# Tuning a minibinder against a Desulfofervidus auxilii nucleotidyltransferase domain

The target is a nucleotidyltransferase domain-containing protein from Desulfofervidus auxilii. Its site combined a largely hydrophobic helical surface with neighboring strands bearing acidic side chains.

Target sequence: MKQPKEYLPSVRIRFLDRGKILRELKELSLTLKKERQDVISIILFGSLAKGNYTGGSDADIIIIVKHSKKDLVERIFEFRKYFLNCSIPVDVLVYTEEEIKKMQHEGFIDSVMKEGVNLTCL

Starting binder, 65 residues: SKTEEAIEEMKKRIKEVEKELGIENENLQKLIEKFFYKMKKEKLSPKEIRQYLRSFIKLLRRLAQ

A model of the two together, with the target as the first chain:
């Protein structure tokens, strides 16, 4: 494969070290859980979790909290800041336990629970 | 400035997503208004603006289904 020494704005090949990213995410997740007692678990899902990622892939996470009176947007602002230091972009969704239970019949949450990587397990 | 450019890019991107998803739901419009309000209050770098936008777009796509 040709090394991208010339400018090709949409054809760059990037290599993603999944092991390194997972270590970064786990460290950031444990820090968040330590600082926020309302956090129950943090689960990586999507292409990085399944192993079908590319060099341009983002990390997708769901943060599950005990309770929240904040709307879904406020939750993004509340929790996304904990992942700003990851070497790839991290997309954050935040749900309560009650919301997760209500969504269990949806294919999305089912997939997350079956295929996801729990970042807060030792 | 780079911050102003990121904000204009954000506005354009949200408009594209609204059009793509056909968002006419009042509750979703209120979330969009809330997102812009929070972005204005937070003094975010261009990188942070783009990262928060990505998470918000994922939320919009989930809710529009």
């Amino acid at each position: 494969m040709k090394q991208p020494k010339e400018y090709l704005p949409s054809v760059r090949i990037r290599f993603l070290d999944r092991g390194k990213i997972l270590r970064e995410l786990k460290e950031l997740s444990l820090t968040l859980k330590k600082e926020r007692q309302d956090v129950i678990s943090i689960i990586l899902f999507g292409s990085l979790a399944k192993g079908n990622y590319t060099g341009g892939s983002d990390a997708d996470i769901i943060i599950i909290v005990k309770h929240s009176k904040k709307d879904l947007v406020e939750r993004i602002f509340e929790f996304r800041k904990y992942f700003l230091n990851c070497s790839i972009p991290v997309d954050v969704l935040v749900y309560t336990e009650e919301e997760i239970k209500k969504m269990q019949h949806e294919g999305f949450i089912d997939s997350v629970m079956k295929e996801g990587v729990n970042l807060t397990c030792l | 400035s780079k911050t102003e450019e990121a904000i204009e890019e954000m506005k354009k991107r949200i408009k594209e997503v609204e059009k793509e998803l056909g968002i006419e739901n009042e509750n979703l419009q209120k979330l969009i208004e809330k997102f812009f309000y929070k972005m204005k209050k937070e003094k975010l770098s261009p990188k942070e603006i783009r990262q928060y936008l990505r998470s918000f777009i994922k939320l919009l796509r989930r809710l529009a289904q």

Every structure and outcome here came from computational prediction, and none was measured in a lab.

Initially, binder helix 2 lay against target V73 and F77. Helix 3 covered target L72, I76 and R80 and reached the strand residues D60, D91, V92 and L93. Each round mutated the parent sequence, meaning the best design so far, and was judged against it. All mutations refer to the binder.

## The charged rim and the F77 patch

Round 1, K34L/R62E, ranked far lower and gave no reliable pose. In the parent, K34 on helix 2 formed salt bridges with target D71 and E74, while R62 on helix 3 rested on target F108. Both mutations made the binder more negative near acidic target residues, a plausible but unisolated cause.

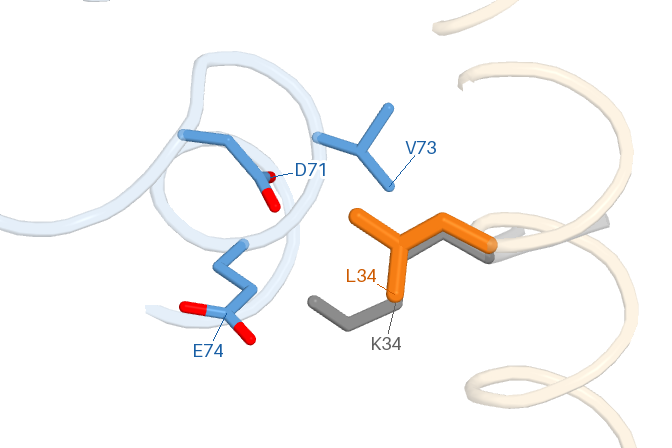
K34L beside target D71, V73 and E74, with the old side chain gray, the new one orange and target residues blue. Dashes in these pictures mark polar contacts in a single prediction; some don't hold up in repeat predictions, and the text doesn't count them.

F35M/R54V, in round 2, was a poorer predicted binder. On helix 2, F35 had spanned target V73 and F77, but methionine reached only V73. On helix 3, valine gave up R54's salt bridges to target D58 and D91. Binder S55 gained a hydrogen bond to D91, apparently not enough to compensate.

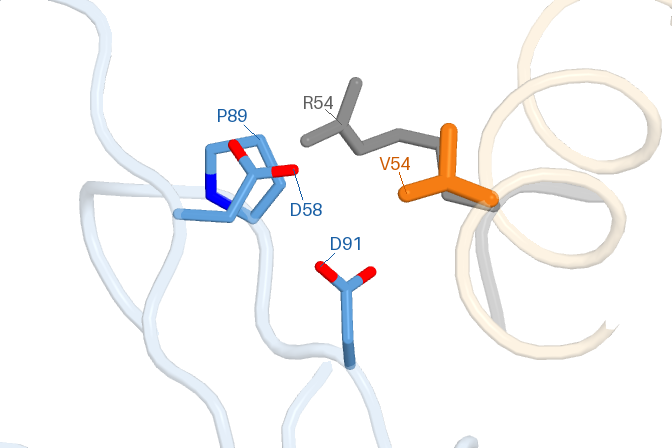
R54V with target D58, P89 and D91.

Round 3 tried M39L/R62V, which was predicted to strengthen binding and became the parent sequence. Position 39 on helix 2 still touched target F77, and position 62 still touched F108. Binder K58 shifted from target D91 toward L93, and S55 settled against D91. Compact hydrophobic side chains may suit these nonpolar partners, though neither mutation can be credited alone.

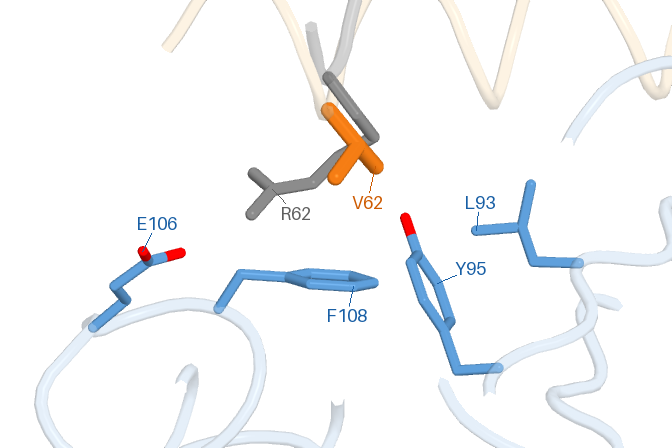
R62V with target L93, Y95, E106 and F108.

## Helix 3 along the target's strands and R80

In round 4, Q51Y/K58W ranked about the same, so the parent stayed. Tyrosine lost Q51's hydrogen bond to target R80 but lay against R80 and P89. Tryptophan traded K58's salt bridge to target D60 for broad contact across the strands and F108. The added packing may simply have offset the lost polar interactions.

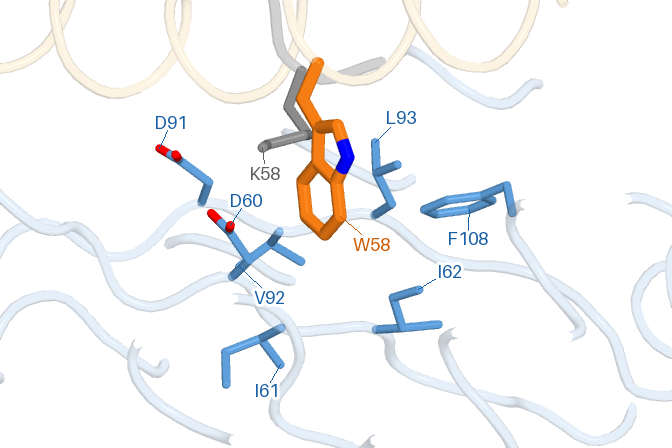
K58W among target D60, I61, I62, D91, V92, L93 and F108.

Round 5's E48H/Y52L also left the ranking essentially unchanged. E48 had only grazed target L84, whereas histidine met both L84 and R80. Leucine kept Y52's contacts with target F77 and R80 but lost I76, and binder Q51 let go of R80. An aromatic ring at 52 thus seemed dispensable, at least alongside H48.

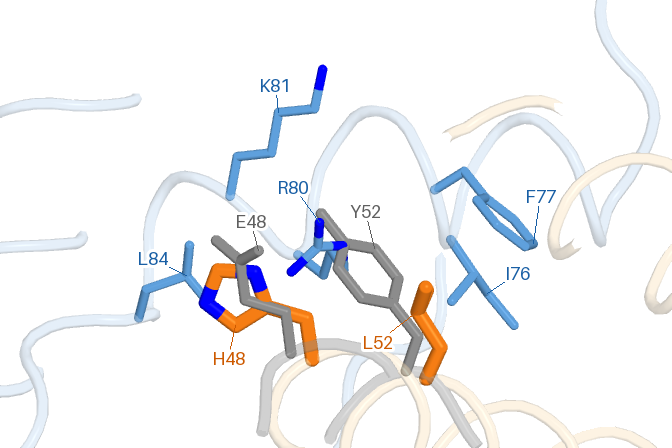
E48H/Y52L with target I76, F77, R80, K81 and L84.

F35L/V62T ranked worse in round 6. Leucine still touched target V73 and F77, and threonine kept F108 while adding a hydrogen bond to Y95. Binder L59, however, lost target I76. As in round 2, replacing F35 accompanied a decline, suggesting that its ring fits best, although a polar group beside F108 could also have been costly.

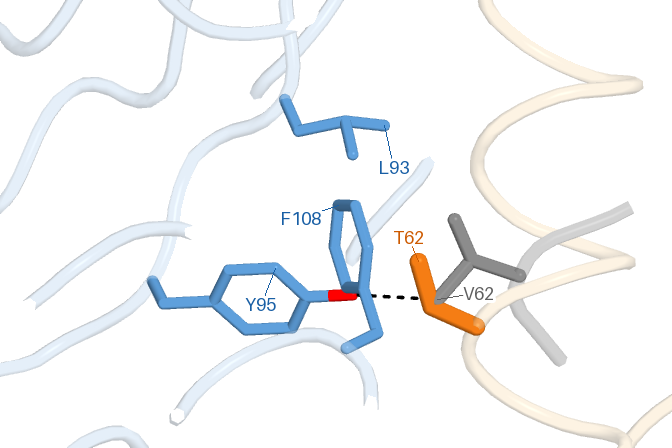
V62T with target L93, Y95 and F108.

Round 7 introduced K58P/V62R, a much poorer predicted binder. Proline lost K58's hold on target D60 and L93 and made no lasting contact of its own. The restored arginine touched target M103 and F108 and formed a salt bridge with E106. Since the starting design had accommodated R62, proline was the likelier problem: it lacks the backbone NH needed within a helix.

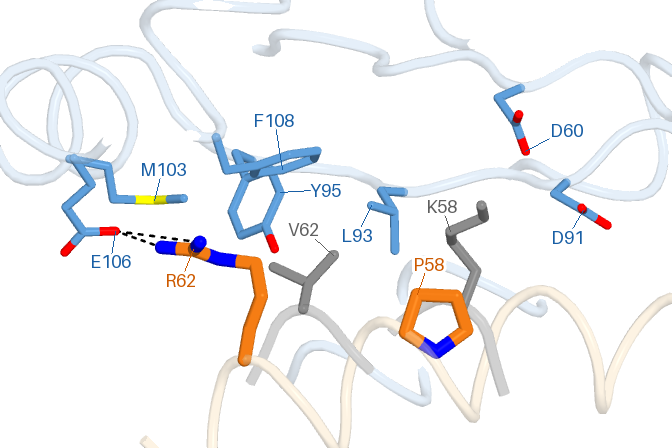
K58P/V62R with target D60, D91, L93, M103, E106 and F108.

## The central patch around V73, I76 and F77

With E42L/F56Q, round 8 ranked far worse, and no dependable pose emerged. E42, in the loop after helix 2, had leaned on target F77, while F56 on helix 3 had covered V73. A polar glutamine there may have weakened both the hydrophobic interface and the packing between binder helices, though E42L was not tested separately.

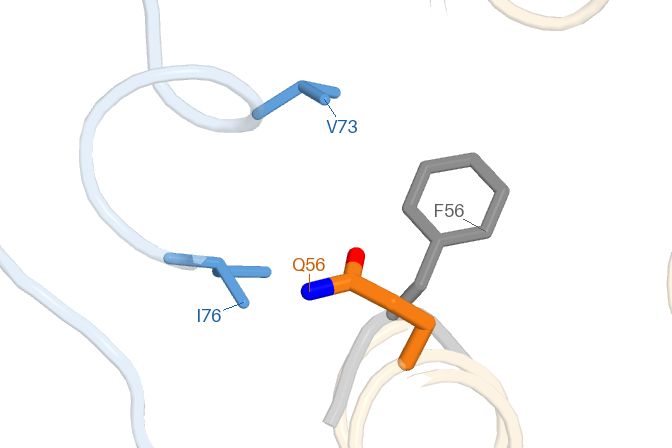
F56Q, laid onto the earlier design's pose, with target V73 and I76.

Y52E/S55N, in round 9, was predicted to weaken binding greatly. Glutamate formed a salt bridge with target R80 and still touched F77, but lost I76. Binder L39 also lost F77, and Q51 lost R80. Asparagine retained S55's hydrogen bond to the backbone of target V92. Placing a charge against the hydrophobic patch probably cost more than the salt bridge returned.

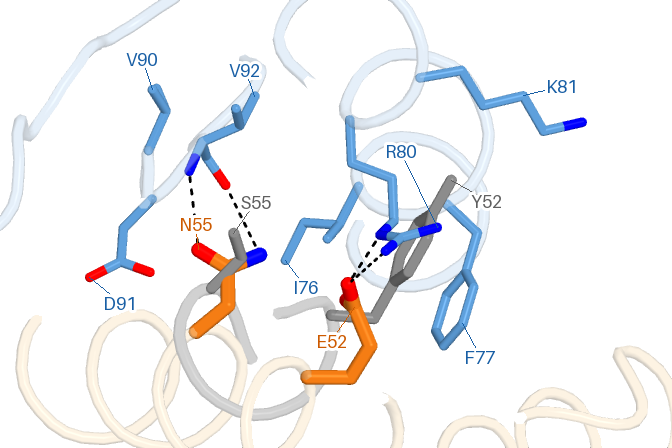
Y52E/S55N with target I76, F77, R80, D91 and V92.

Round 10 paired Y52E/S55L and ranked far lower too, this time without a trustworthy pose. Besides repeating the charge at 52, it put leucine where serine had nestled against target I76, D91 and V92. Leucine's side chain cannot hydrogen bond to the V92 backbone, which may have compounded the damage.

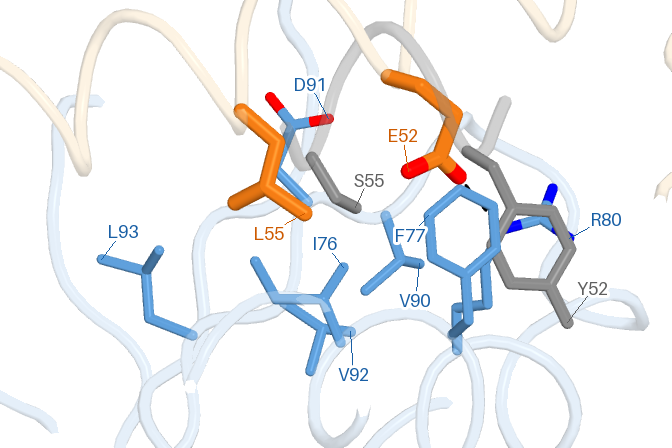
Y52E/S55L with target I76, F77, R80, D91, V92 and L93.

Round 11, K38M/K58F, was neither a better nor a poorer predicted binder. On helix 2, methionine kept K38's contact with target F77 and added E74. Phenylalanine surrendered the salt bridge to target D60, kept L93, and reached F45 and F108. As in round 4, aromatic packing seemed able to substitute for charge at 58.

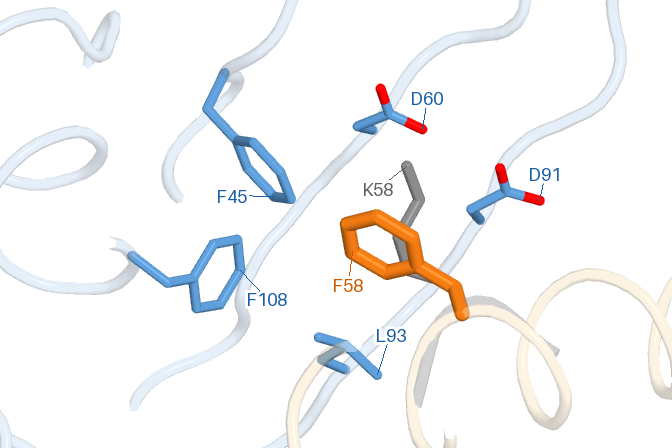
K58F with target F45, D60, D91, L93 and F108.

Y52W/K58P ranked much worse in round 12, and its placement on the target was uncertain. Tryptophan might have crowded the space Y52 occupied against target I76, F77 and R80. However, proline again replaced the lysine that held D60 and L93, so this round said little about tryptophan itself.

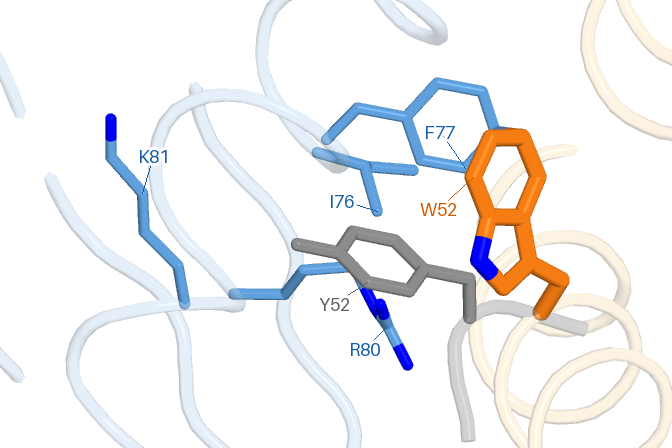
Y52W with target I76, F77, R80 and K81.

## Where the target's helix meets its strands

Round 13 brought L39M/S55H, a far poorer predicted binder. Methionine touched target F77 as leucine had. Histidine kept serine's contacts, including the V92 backbone hydrogen bond, and added R80. Binder R54 lost its salt bridge to target D91, while K58 gained one and left L93. These shifts hardly explained so large a drop; the ring may have been too bulky, and reverting position 39 may have contributed.

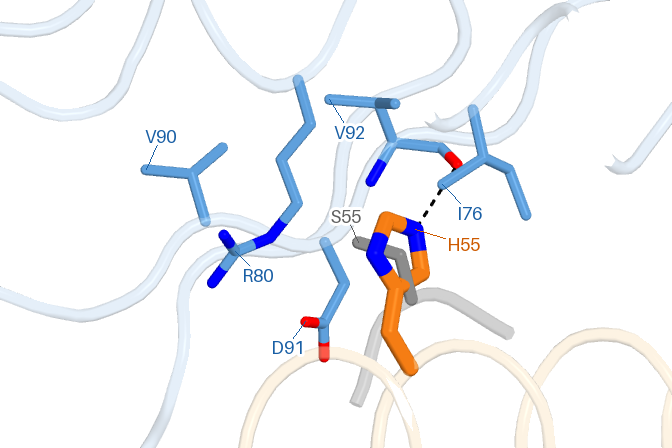
S55H with target I76, R80, V90, D91 and V92.

In round 14, F56H/L59F was predicted to weaken binding severely and yielded no credible pose. F56 had covered target V73, and L59 had fitted among L72, I76 and L93. Histidine, like glutamine earlier, made position 56 more polar, while phenylalanine may have overfilled the space at 59. Either could have disrupted the interface.

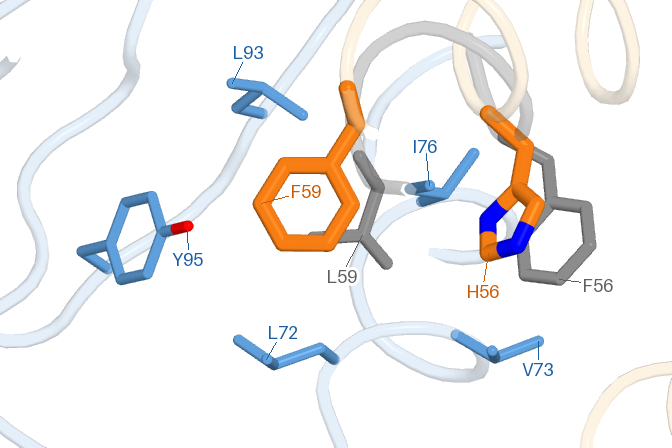
F56H/L59F, laid onto the earlier design's pose, with target L72, V73, I76, L93 and Y95.

L31M/Y52F, in round 15, ranked level with the parent sequence. Methionine on helix 2 touched target V73 just as L31 had, and phenylalanine preserved Y52's contacts with I76, F77 and R80. The tyrosine hydroxyl therefore appeared to contribute little.

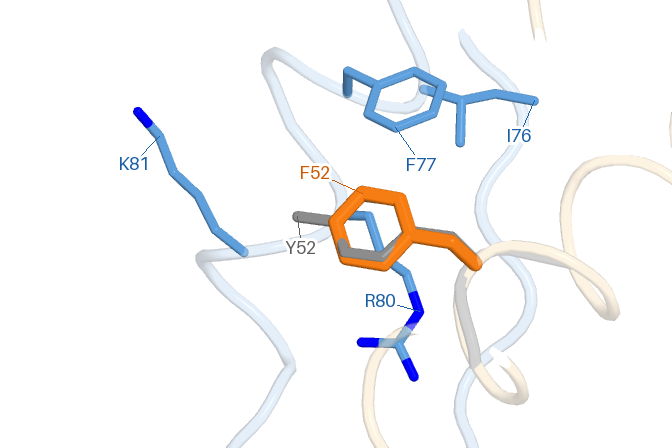
Y52F with target I76, F77, R80 and K81.

Round 16 tested R54S/S55N, which ranked higher and replaced the parent sequence. Serine abandoned R54's salt bridges to target D58 and D91 and its contact with P89. Asparagine kept the V92 backbone hydrogen bond and the packing on I76, D91 and V92, and also reached R80. It may have filled this junction better than serine, though its own contribution was not isolated. In hindsight, the result pointed toward Y52E as the trouble in round 9, and F35M in round 2.

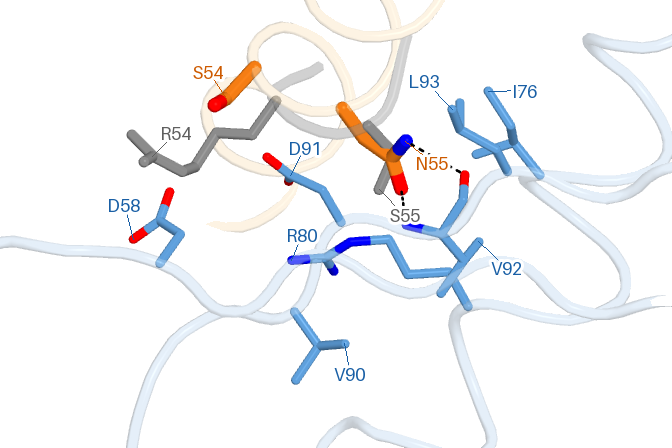
R54S/S55N with target D58, I76, R80, D91 and V92.

## What this target wants from a binder

The best design combined rounds 3 and 16 as M39L/R54S/S55N/R62V. It ranked far higher than the starting binder, and its interface was confidently predicted.

Final sequence: SKTEEAIEEMKKRIKEVEKELGIENENLQKLIEKFFYKLKKEKLSPKEIRQYLSNFIKLLRVLAQ

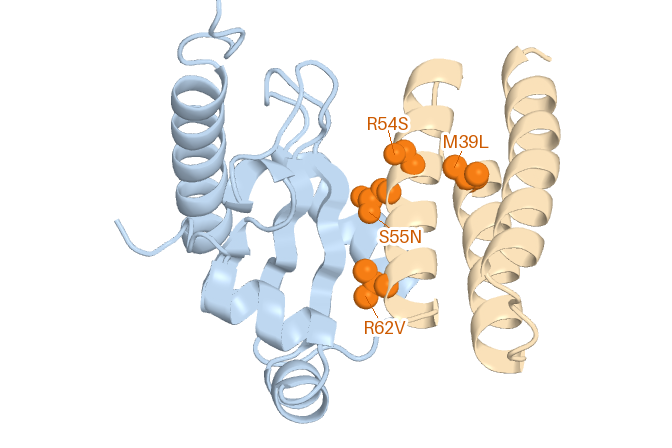
The whole final complex, with the target pale blue, the binder pale orange and side chains that differ from the start as orange spheres.

The predictions favored hydrophobic coverage of target L72, V73, I76, F77 and L93, carried by binder F35, L39, F56 and L59. Position 52 suited an uncharged residue such as tyrosine, phenylalanine or leucine, and valine at 62 fitted against target L93 and F108.

Among polar contacts, they favored a modestly sized side chain at binder 55, with asparagine in the best design, and a hydrogen bond from that position to the target's V92 backbone. Binder K34 paired with target D71 and E74 and seemed worth keeping. R54's salt bridges appeared expendable, and position 58 accepted lysine or an aromatic.

The predictions argued against proline in helix 3, glutamate at 52 or 62, polar residues at 56, bulkier groups at 55 or 59, and replacing F35. Because every mutation came paired with another, these remain inferences, best supported where a pattern recurred.